Computed effects of sequence changes in a nanobody against bacterial azurin

Target, azurin: MFLAITKSASAQGSIQKVIIKSNDGMRFDLDEIKVQSGATIELTLVHTGKRTKEEMGHNFVLLQKEVEVRSFAMSVLDEKENGYIPESKEEIISFTKVIAGGESTTITFEAPPKGIYNFLCSVPGHFGLMKGKFIVE
Starting nanobody: DVQLQASGGGSVQAGGSLRLSCVASQNISGILIVGWYRQVPGSQRERVALIYGDFTYYAGSVEGRFTISRDNAKNSIYLQMNNLKPEDSAVYYCRALDLGDYWGQGTQVTVSS

Predicted structure:
Amino acid sequence: MFLAITKSASAQGSIQKVIIKSNDGMRFDLDEIKVQSGATIELTLVHTGKRTKEEMGHNFVLLQKEVEVRSFAMSVLDEKENGYIPESKEEIISFTKVIAGGESTTITFEAPPKGIYNFLCSVPGHFGLMKGKFIVE
Amino acid sequence: DVQLQASGGGSVQAGGSLRLSCVASQNISGILIVGWYRQVPGSQRERVALIYGDFTYYAGSVEGRFTISRDNAKNSIYLQMNNLKPEDSAVYYCRALDLGDYWGQGTQVTVSS
């Protein structure tokens, strides 16, 4: 006797694709990203410039709730060998590697709980112009 | 390619003052981050003071006693150290950080009781 268990097809958590661009002018094209709670986020960082990683490299770092951008940026000034990411990931939800002009990189992560989160480029000197809000609604 | 030369260390009694200097081999006016670090043998190098764009940082242990400054016309970074304590004894290193990461060779500070 086979017991057929049919689960109603609940939607898999939706996949939300996000593209954020960076450039040789040390800018993101967005200062705000909105996503839905429960989504799986596929975020692509694009470097639209031509400069090398050493000249104008960029990453994307999404911080845990209440982590202050300046404090974080200062904490990673010595982390060049780790792509300006601290060894401890306690303050980070997700991050990309540092990319050069003409490159792109994609990360996948679960949307954090509803709320407002900070993001930045953690390359030294960049966070003043390269930061924004990541809003989960 | 930026060379940093640190100087001004020495021996001083507790309560005394020293002024450290760091001269760059070329123009550093466009470098957003300059600072001073210190290291005691057997310990990790620690951040003492930074100028980060318009923002100035001090370690809690030195706040109110130390002052970082820069003189872009002289390609120089300074650390005025007042009311020195024995625990301030260390090798002090200047740093300039932008796309490159440049360190001075260090200058010894020794504070006696």
């Amino acid at each position: 006797m086979f017991l057929a268990i049919t689960k109603s097809a609940s939607a898999q958590g939706s996949i939300q694709k996000v593209i954020i661009k960076s450039n040789d002018g040390m800018r993101f094209d967005l200062d705000e990203i909105k996503v839905q709670s429960g989504a799986t986020i596929e975020l692509t960082l694009v470097h639209t410039g031509k400069r090398t990683k050493e000249e104008m490299g960029h990453n994307f770092v999404l911080l845990q709730k209440e982590v202050e951008v300046r404090s974080f940026a200062m904490s990673v000034l010595d982390e060049k060998e780790n792509g300006y990411i601290p060894e401890s990931k306690e303050e980070i939800i997700s991050f990309t590697k540092v990319i050069a002009g003409g490159e792109s990189t994609t990360i996948t992560f679960e949307a954090p709980p509803k709320g407002i989160y900070n993001f930045l480029c953690s390359v030294p000197g960049h966070f003043g112009l390269m930061k924004g809000k990541f809003i989960v609604e | 390619d930026v060379q940093l030369q640190a100087s001004g260390g020495g021996s001083v009694q507790a309560g005394g003052s020293l002024r450290l200097s760091c001269v760059a081999s070329q123009n550093i006016s466009g470098i957003l981050i300059v600072g001073w670090y210190r290291q005691v043998p057997g310990s990790q190098r620690e951040r003492v003071a930074l100028i980060y764009g318009d923002f100035t940082y001090y370690a809690g242990s030195v706040e109110g006693r130390f002052t970082i400054s820069r003189d872009n016309a002289k390609n120089s970074i300074y650390l005025q150290m007042n009311n020195l304590k024995p625990e301030d004894s260390a090798v002090y290193y200047c740093r300039a950080l932008d796309l490159g990461d440049y360190w001075g060779q260090g200058t010894q500070v020794t504070v006696s009781s």

Azurin is a small bacterial copper protein that carries electrons. The binder is a single-domain antibody (nanobody) of 113 residues, and both chains are numbered sequentially from the first residue shown. Every structure and every outcome below is computed by a structure prediction model; nothing has been measured, and whether any of these designs really binds is unknown.

The site on azurin combines an oily surface with charged residues. M74 lies in a helix, while L77, D78, P124, G125 and F127 lie in loops, and the acidic residue E55 belongs to another helix. In the starting model, all three CDRs of the nanobody take part. In CDR1, L32 touches azurin's G125 and I33 rests against L77 and P124. In CDR2, L50, Y52, F55 and Y57 all contact M74, and Y52 also reaches L77, G125 and F127. In CDR3, R95 forms a salt bridge with D78, L97 covers L77 and P124, and L99 lies against E55. The framework residue R47 hydrogen-bonds to the backbone of M74. This starting design is the first lead, and each candidate is compared with the lead of the moment.

The first candidate carries one change in CDR1, I33H. Predicted binding is sharply reduced, and the lead stays as it is. I33 sits against azurin's L77 and P124, an oily pairing. The model gives no reliable placement for H33, so its contacts cannot be read; a more polar ring probably suits this greasy spot poorly.

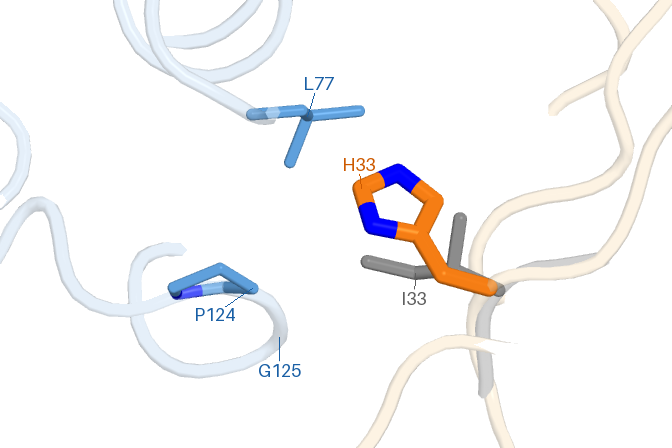
I33H, with the old side chain in gray, the new one in orange and azurin's L77, P124 and G125 in blue; the variant is laid onto the earlier design's pose. Here and below, any dashes link polar atoms that lie close in one sampled model; the description keeps to bonds found in a majority of the models.

The next candidate combines I33T in CDR1 with L50I in CDR2. Together they are predicted to destabilize the complex strongly, and neither is kept. I33 covers L77 and P124, while L50 covers M74. Neither new side chain is placed with confidence. Threonine brings a polar group to an oily contact, which may contribute, but the pair does not show how much each change costs.

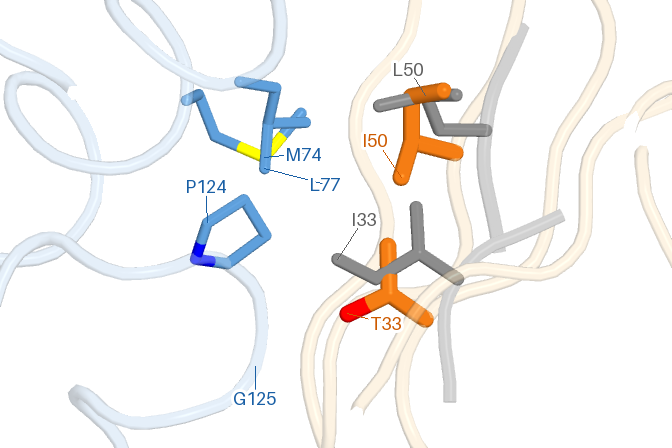
I33T and L50I beside azurin's M74, L77, P124 and G125.

Y52S in CDR2 and R95V in CDR3 are tried together, and predicted binding is again sharply reduced; the current lead remains. Y52 spans M74, L77, G125 and F127 and hydrogen-bonds to the backbone of G125. R95 pairs with D78 and hydrogen-bonds to the backbone of L77. The variant's contacts are not resolved. Serine is far smaller than tyrosine and valine has no charge, so both sites plausibly lose something, in unknown proportion.

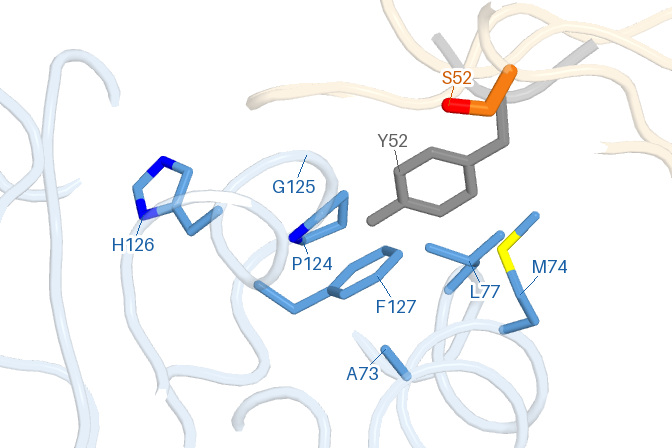
Y52S near azurin's A73, M74, L77, P124, G125, H126 and F127.

Another candidate pairs L50V in CDR2 with L97K in CDR3. Predicted binding is reduced, plainly though less drastically than in the candidates before it, and the lead is unchanged. L50 touches M74, and L97 lies on L77 and P124. No trustworthy pose shows where V50 and K97 go. A charged lysine is an unlikely partner for L77 and P124, but the shorter valine could also matter.

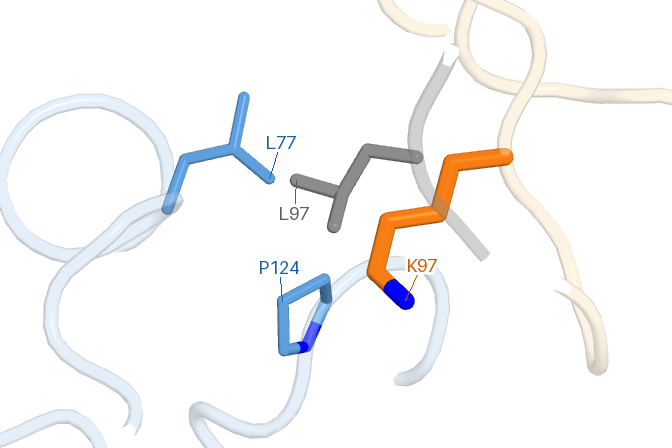
L97K facing azurin's L77 and P124.

Y52N tests CDR2 position 52 alone. The change is predicted to destabilize the complex strongly, so the lead keeps its tyrosine. Y52 contacts M74, L77, G125 and F127 and hydrogen-bonds to the backbone of G125. N52 cannot be placed reliably. Asparagine is polar but small and has no aromatic ring, so it probably cannot cover the same surface.

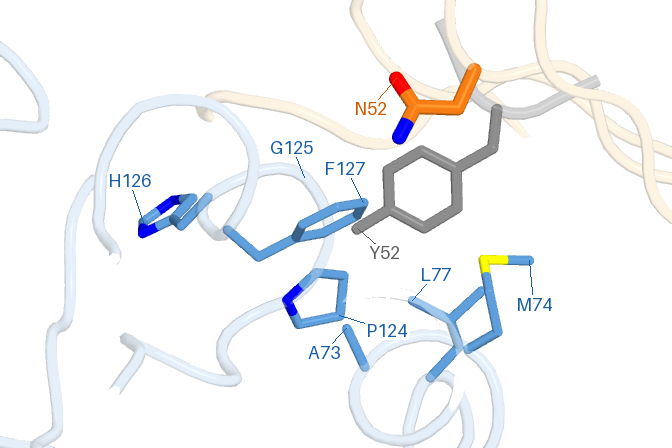
Y52N near azurin's A73, M74, L77, P124, G125, H126 and F127.

L32P changes a single residue in CDR1, and predicted binding is improved. P32 is carried forward into the current lead. The leucine rests on azurin's G125, and so does the proline. With the same partner before and after, the contacts at this position do not explain the gain.

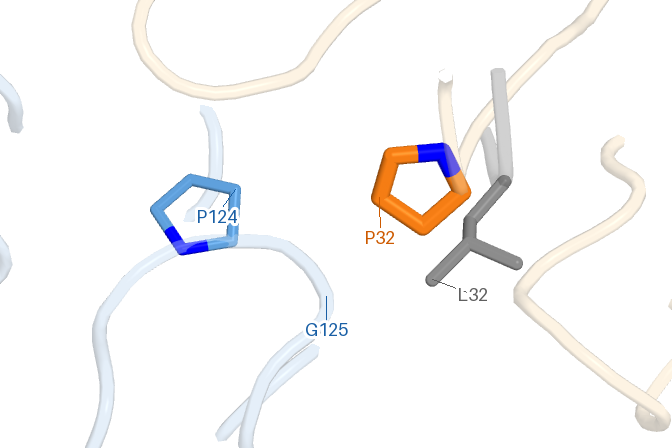
L32P beside azurin's P124 and G125.

From this lead, P32W in CDR1 is combined with R95N in CDR3. Predicted binding is sharply reduced, and both changes are dropped. P32 touches G125, while R95 holds a salt bridge with D78. Neither replacement has a dependable pose. Asparagine is uncharged and cannot form that salt bridge, which may account for part of the loss; the effect of the bulky tryptophan cannot be separated from it.

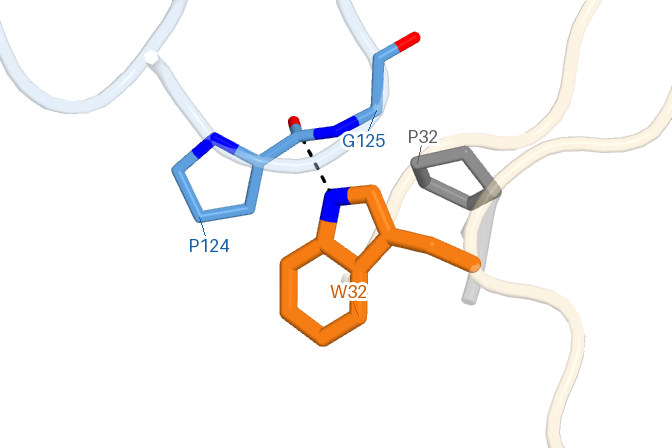
P32W beside azurin's P124 and G125.

R95L examines the CDR3 arginine by itself. It is predicted to destabilize the complex strongly, and R95 stays in the lead. The arginine's partner is D78, an acidic residue of azurin. The model does not settle on a clear position for L95. Leucine has no charge to offer D78, so loss of the salt bridge is the likely reason.

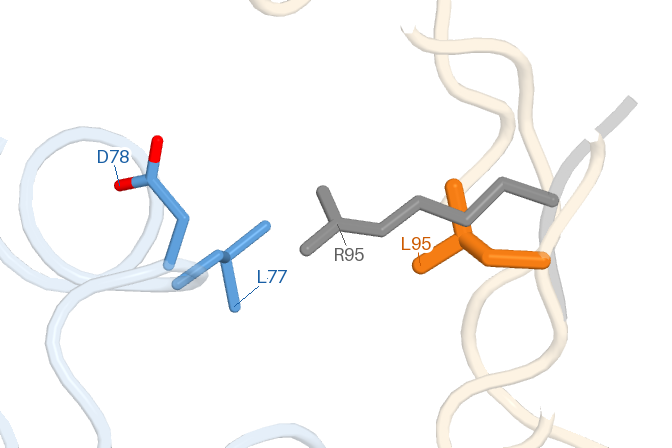
R95L beside azurin's L77 and D78.

Two aromatic residues of CDR2 change together in the next candidate, Y52H and F55W. Predicted binding falls sharply, and the current lead is retained. Y52 covers M74, L77, G125 and F127 and hydrogen-bonds to the backbone of G125, while F55 lies against R70 and M74. Contacts for H52 and W55 cannot be read with confidence. Both replacements are still aromatic, so a ring of some kind is evidently not enough at both positions at once, but the pair does not reveal which change does the harm.

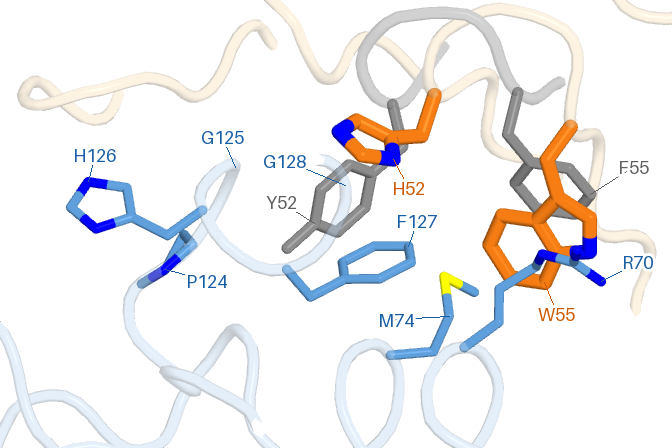
Y52H and F55W near azurin's R70, M74, P124, G125, H126, F127 and G128.

G30S in CDR1 joins L99M in CDR3, and predicted binding is improved. Both changes enter the current lead. Position 30 has no steady contact with azurin as either glycine or serine. L99 touches E54, E55 and V123; M99 keeps E54 and V123, gives up E55, reaches Y84, and makes a hydrogen bond from its own backbone to K80. These new contacts may underlie the gain, although the two changes are not tested apart.

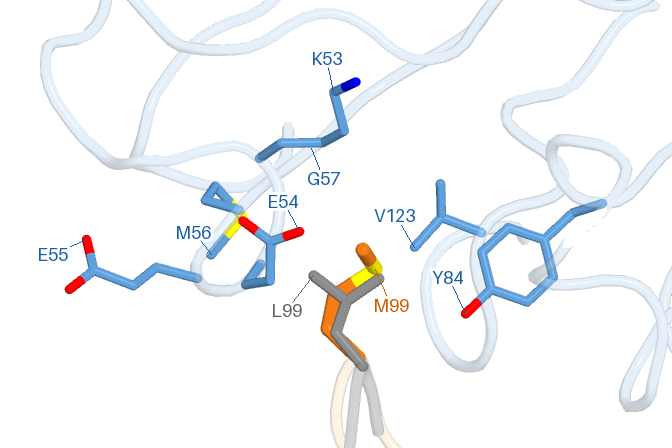
L99M among azurin's K53, E54, E55, M56, G57, Y84 and V123.

L50P in CDR2 and G100L in CDR3 come next, and together they leave predicted binding reduced; the lead stands. L50 lies only lightly against M74 and L77 in this lead, and P50 contacts both more fully. Neither G100 nor L100 touches azurin steadily. Elsewhere, I33 gains M74, F55 gains S71 and Y57 gains S75, but Y52 loses L77 and its hydrogen bond to the backbone of G125, and M99 loses its backbone hydrogen bond to K80. The lost hydrogen bonds may outweigh the added contacts.

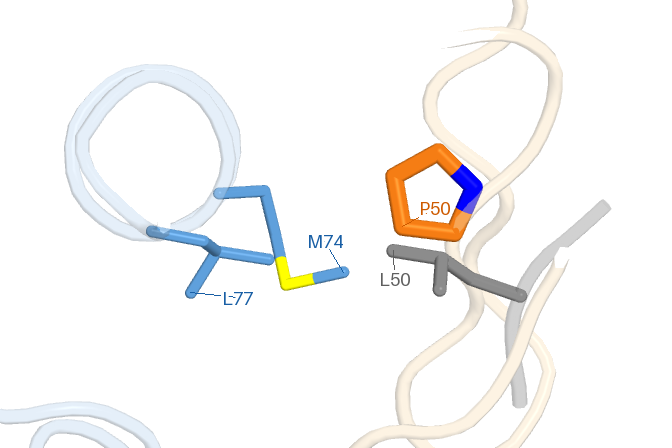
L50P against azurin's M74 and L77.

I33L in CDR1 is paired with G100R in CDR3. Predicted binding is improved, and both changes are carried forward. I33 covers L77 and P124; L33 covers the same two and adds G125. G100 has no steady contact, whereas R100 hydrogen-bonds to the backbone of E54. Y52 gives up L77 and G125, including its hydrogen bond there, and gains G128, which F55 also reaches; M99 adds V98. The new hydrogen bond at E54 may help offset the one lost at G125, but the shares of the two changes remain unknown.

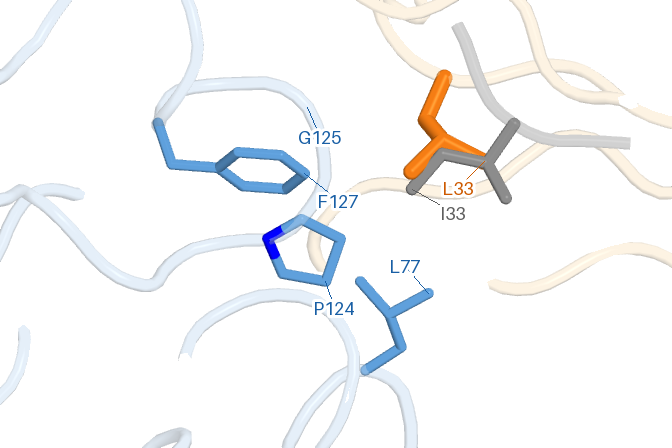
I33L beside azurin's L77, P124, G125 and F127.

R100K swaps one basic residue of CDR3 for another, and it is predicted to destabilize the complex strongly. The current lead keeps R100. The arginine hydrogen-bonds to the backbone of azurin's E54; K100 still touches E54 but without that bond. In the same model L33 loses P124, and F55 trades G128 for R70, while Y52 regains G125. Positive charge alone therefore seems insufficient here, and the missing hydrogen bond is a plausible cause.

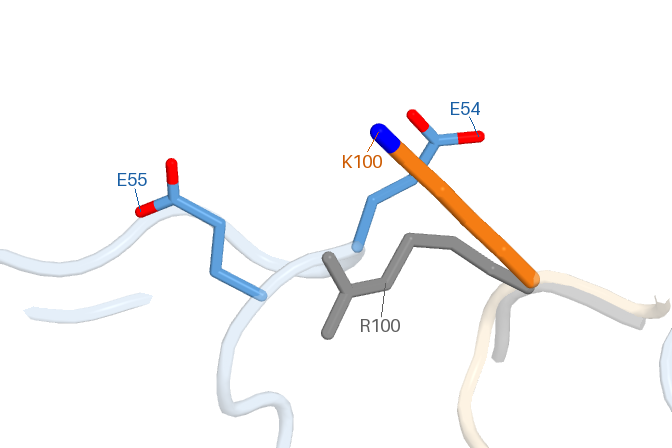
R100K beside azurin's E54 and E55.

L50Q in CDR2 and M99D in CDR3 are made together, and predicted binding is sharply reduced. Neither is adopted. L50 rests on M74; M99 sits among K53, E54, Y84 and V98 and makes a backbone hydrogen bond to K80. The new side chains have no confident placement. An aspartate near the acidic E54 risks repulsion, and glutamine is a polar partner for M74, but the separate costs are not known.

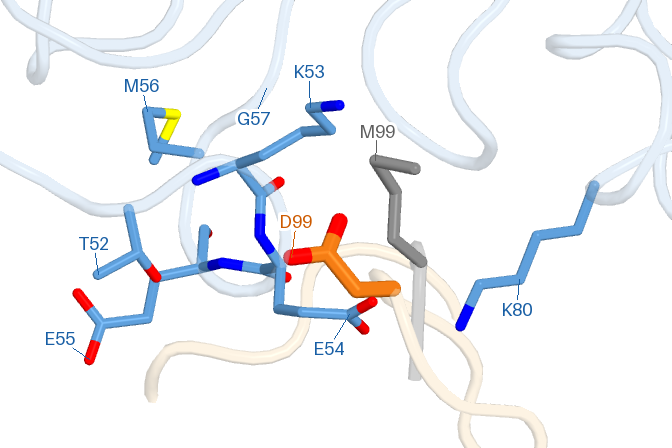
M99D near azurin's T52, K53, E54, E55, M56, G57 and K80, laid onto the earlier design's pose.

L33V in CDR1 and L97M in CDR3 form another pair, and predicted binding is reduced; the current lead is kept. L33 covers L77, P124 and G125, but V33 retains only P124. L97 touches P124, and M97 touches both P124 and L77. Y52 recovers L77 and G125, with its hydrogen bond to the backbone there, while Y52 and F55 both lose G128. Valine's smaller side chain may leave part of the surface uncovered, a loss that the gains elsewhere do not make up.

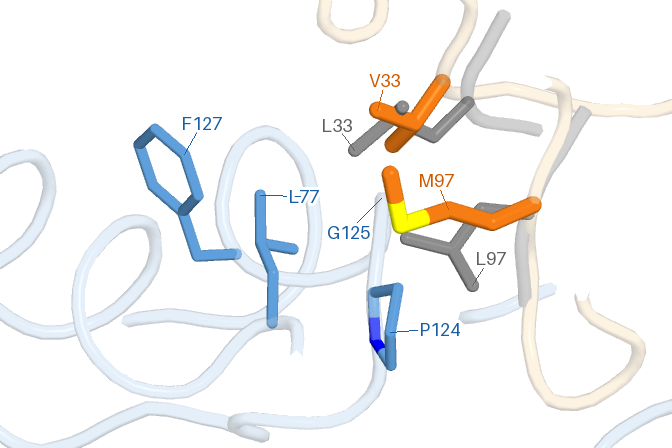
L33V and L97M near azurin's L77, P124, G125 and F127.

That was the last candidate, so the best design overall is the lead that came from I33L and G100R. It differs from the start by G30S, L32P, I33L, L99M and G100R, and its predicted binding is improved by a large margin.

Final nanobody: DVQLQASGGGSVQAGGSLRLSCVASQNISSIPLVGWYRQVPGSQRERVALIYGDFTYYAGSVEGRFTISRDNAKNSIYLQMNNLKPEDSAVYYCRALDMRDYWGQGTQVTVSS

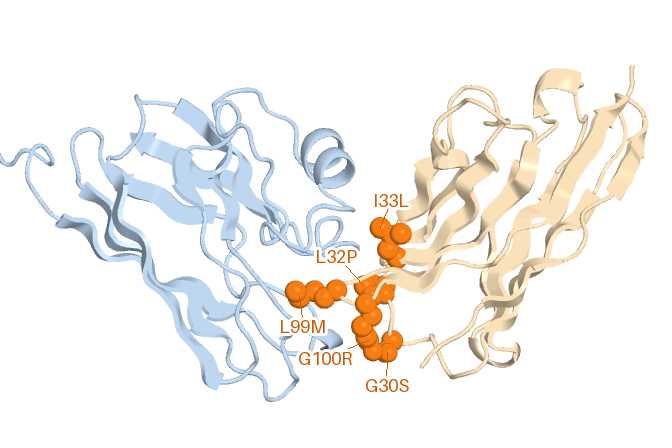
The whole final complex, with azurin in pale blue, the nanobody in pale orange and the side chains that differ from the start as orange spheres.

The predictions favor a binder that matches azurin's oily patch with oily side chains and meets its charged edge with well-placed arginines. At position 33, leucine serves L77, P124 and G125; histidine alone is strongly disfavored, and threonine and valine appear only in pairs that do worse. Leucine at 50, against M74, is also worth keeping, though isoleucine, valine, proline and glutamine were each tried only alongside another change. The same doubt applies to leucine at 97, where lysine and methionine both belong to weaker pairs.

Position 52 wants tyrosine, a large aromatic residue with a polar end. Asparagine alone is sharply worse, and the pairs containing serine or histidine fare no better. Phenylalanine at 55 reaches G128 and L129 in the final model, but its only replacement, tryptophan, came together with Y52H.

Position 95 needs arginine opposite D78: leucine alone fails badly in the predictions, and the pairs with valine or asparagine agree. At 100, arginine is favored for its hydrogen bond to the backbone of E54, and lysine is a poor substitute. Methionine at 99 suits the mixed surface around K53, E54, Y84 and V98, while aspartate there is best avoided, with the caution that both were tested in pairs. Proline at 32 is favored by a clean single change, for reasons the contacts do not show. One untested concern remains: the binder's D101 lies close to azurin's D78, and two like charges there are unlikely to help.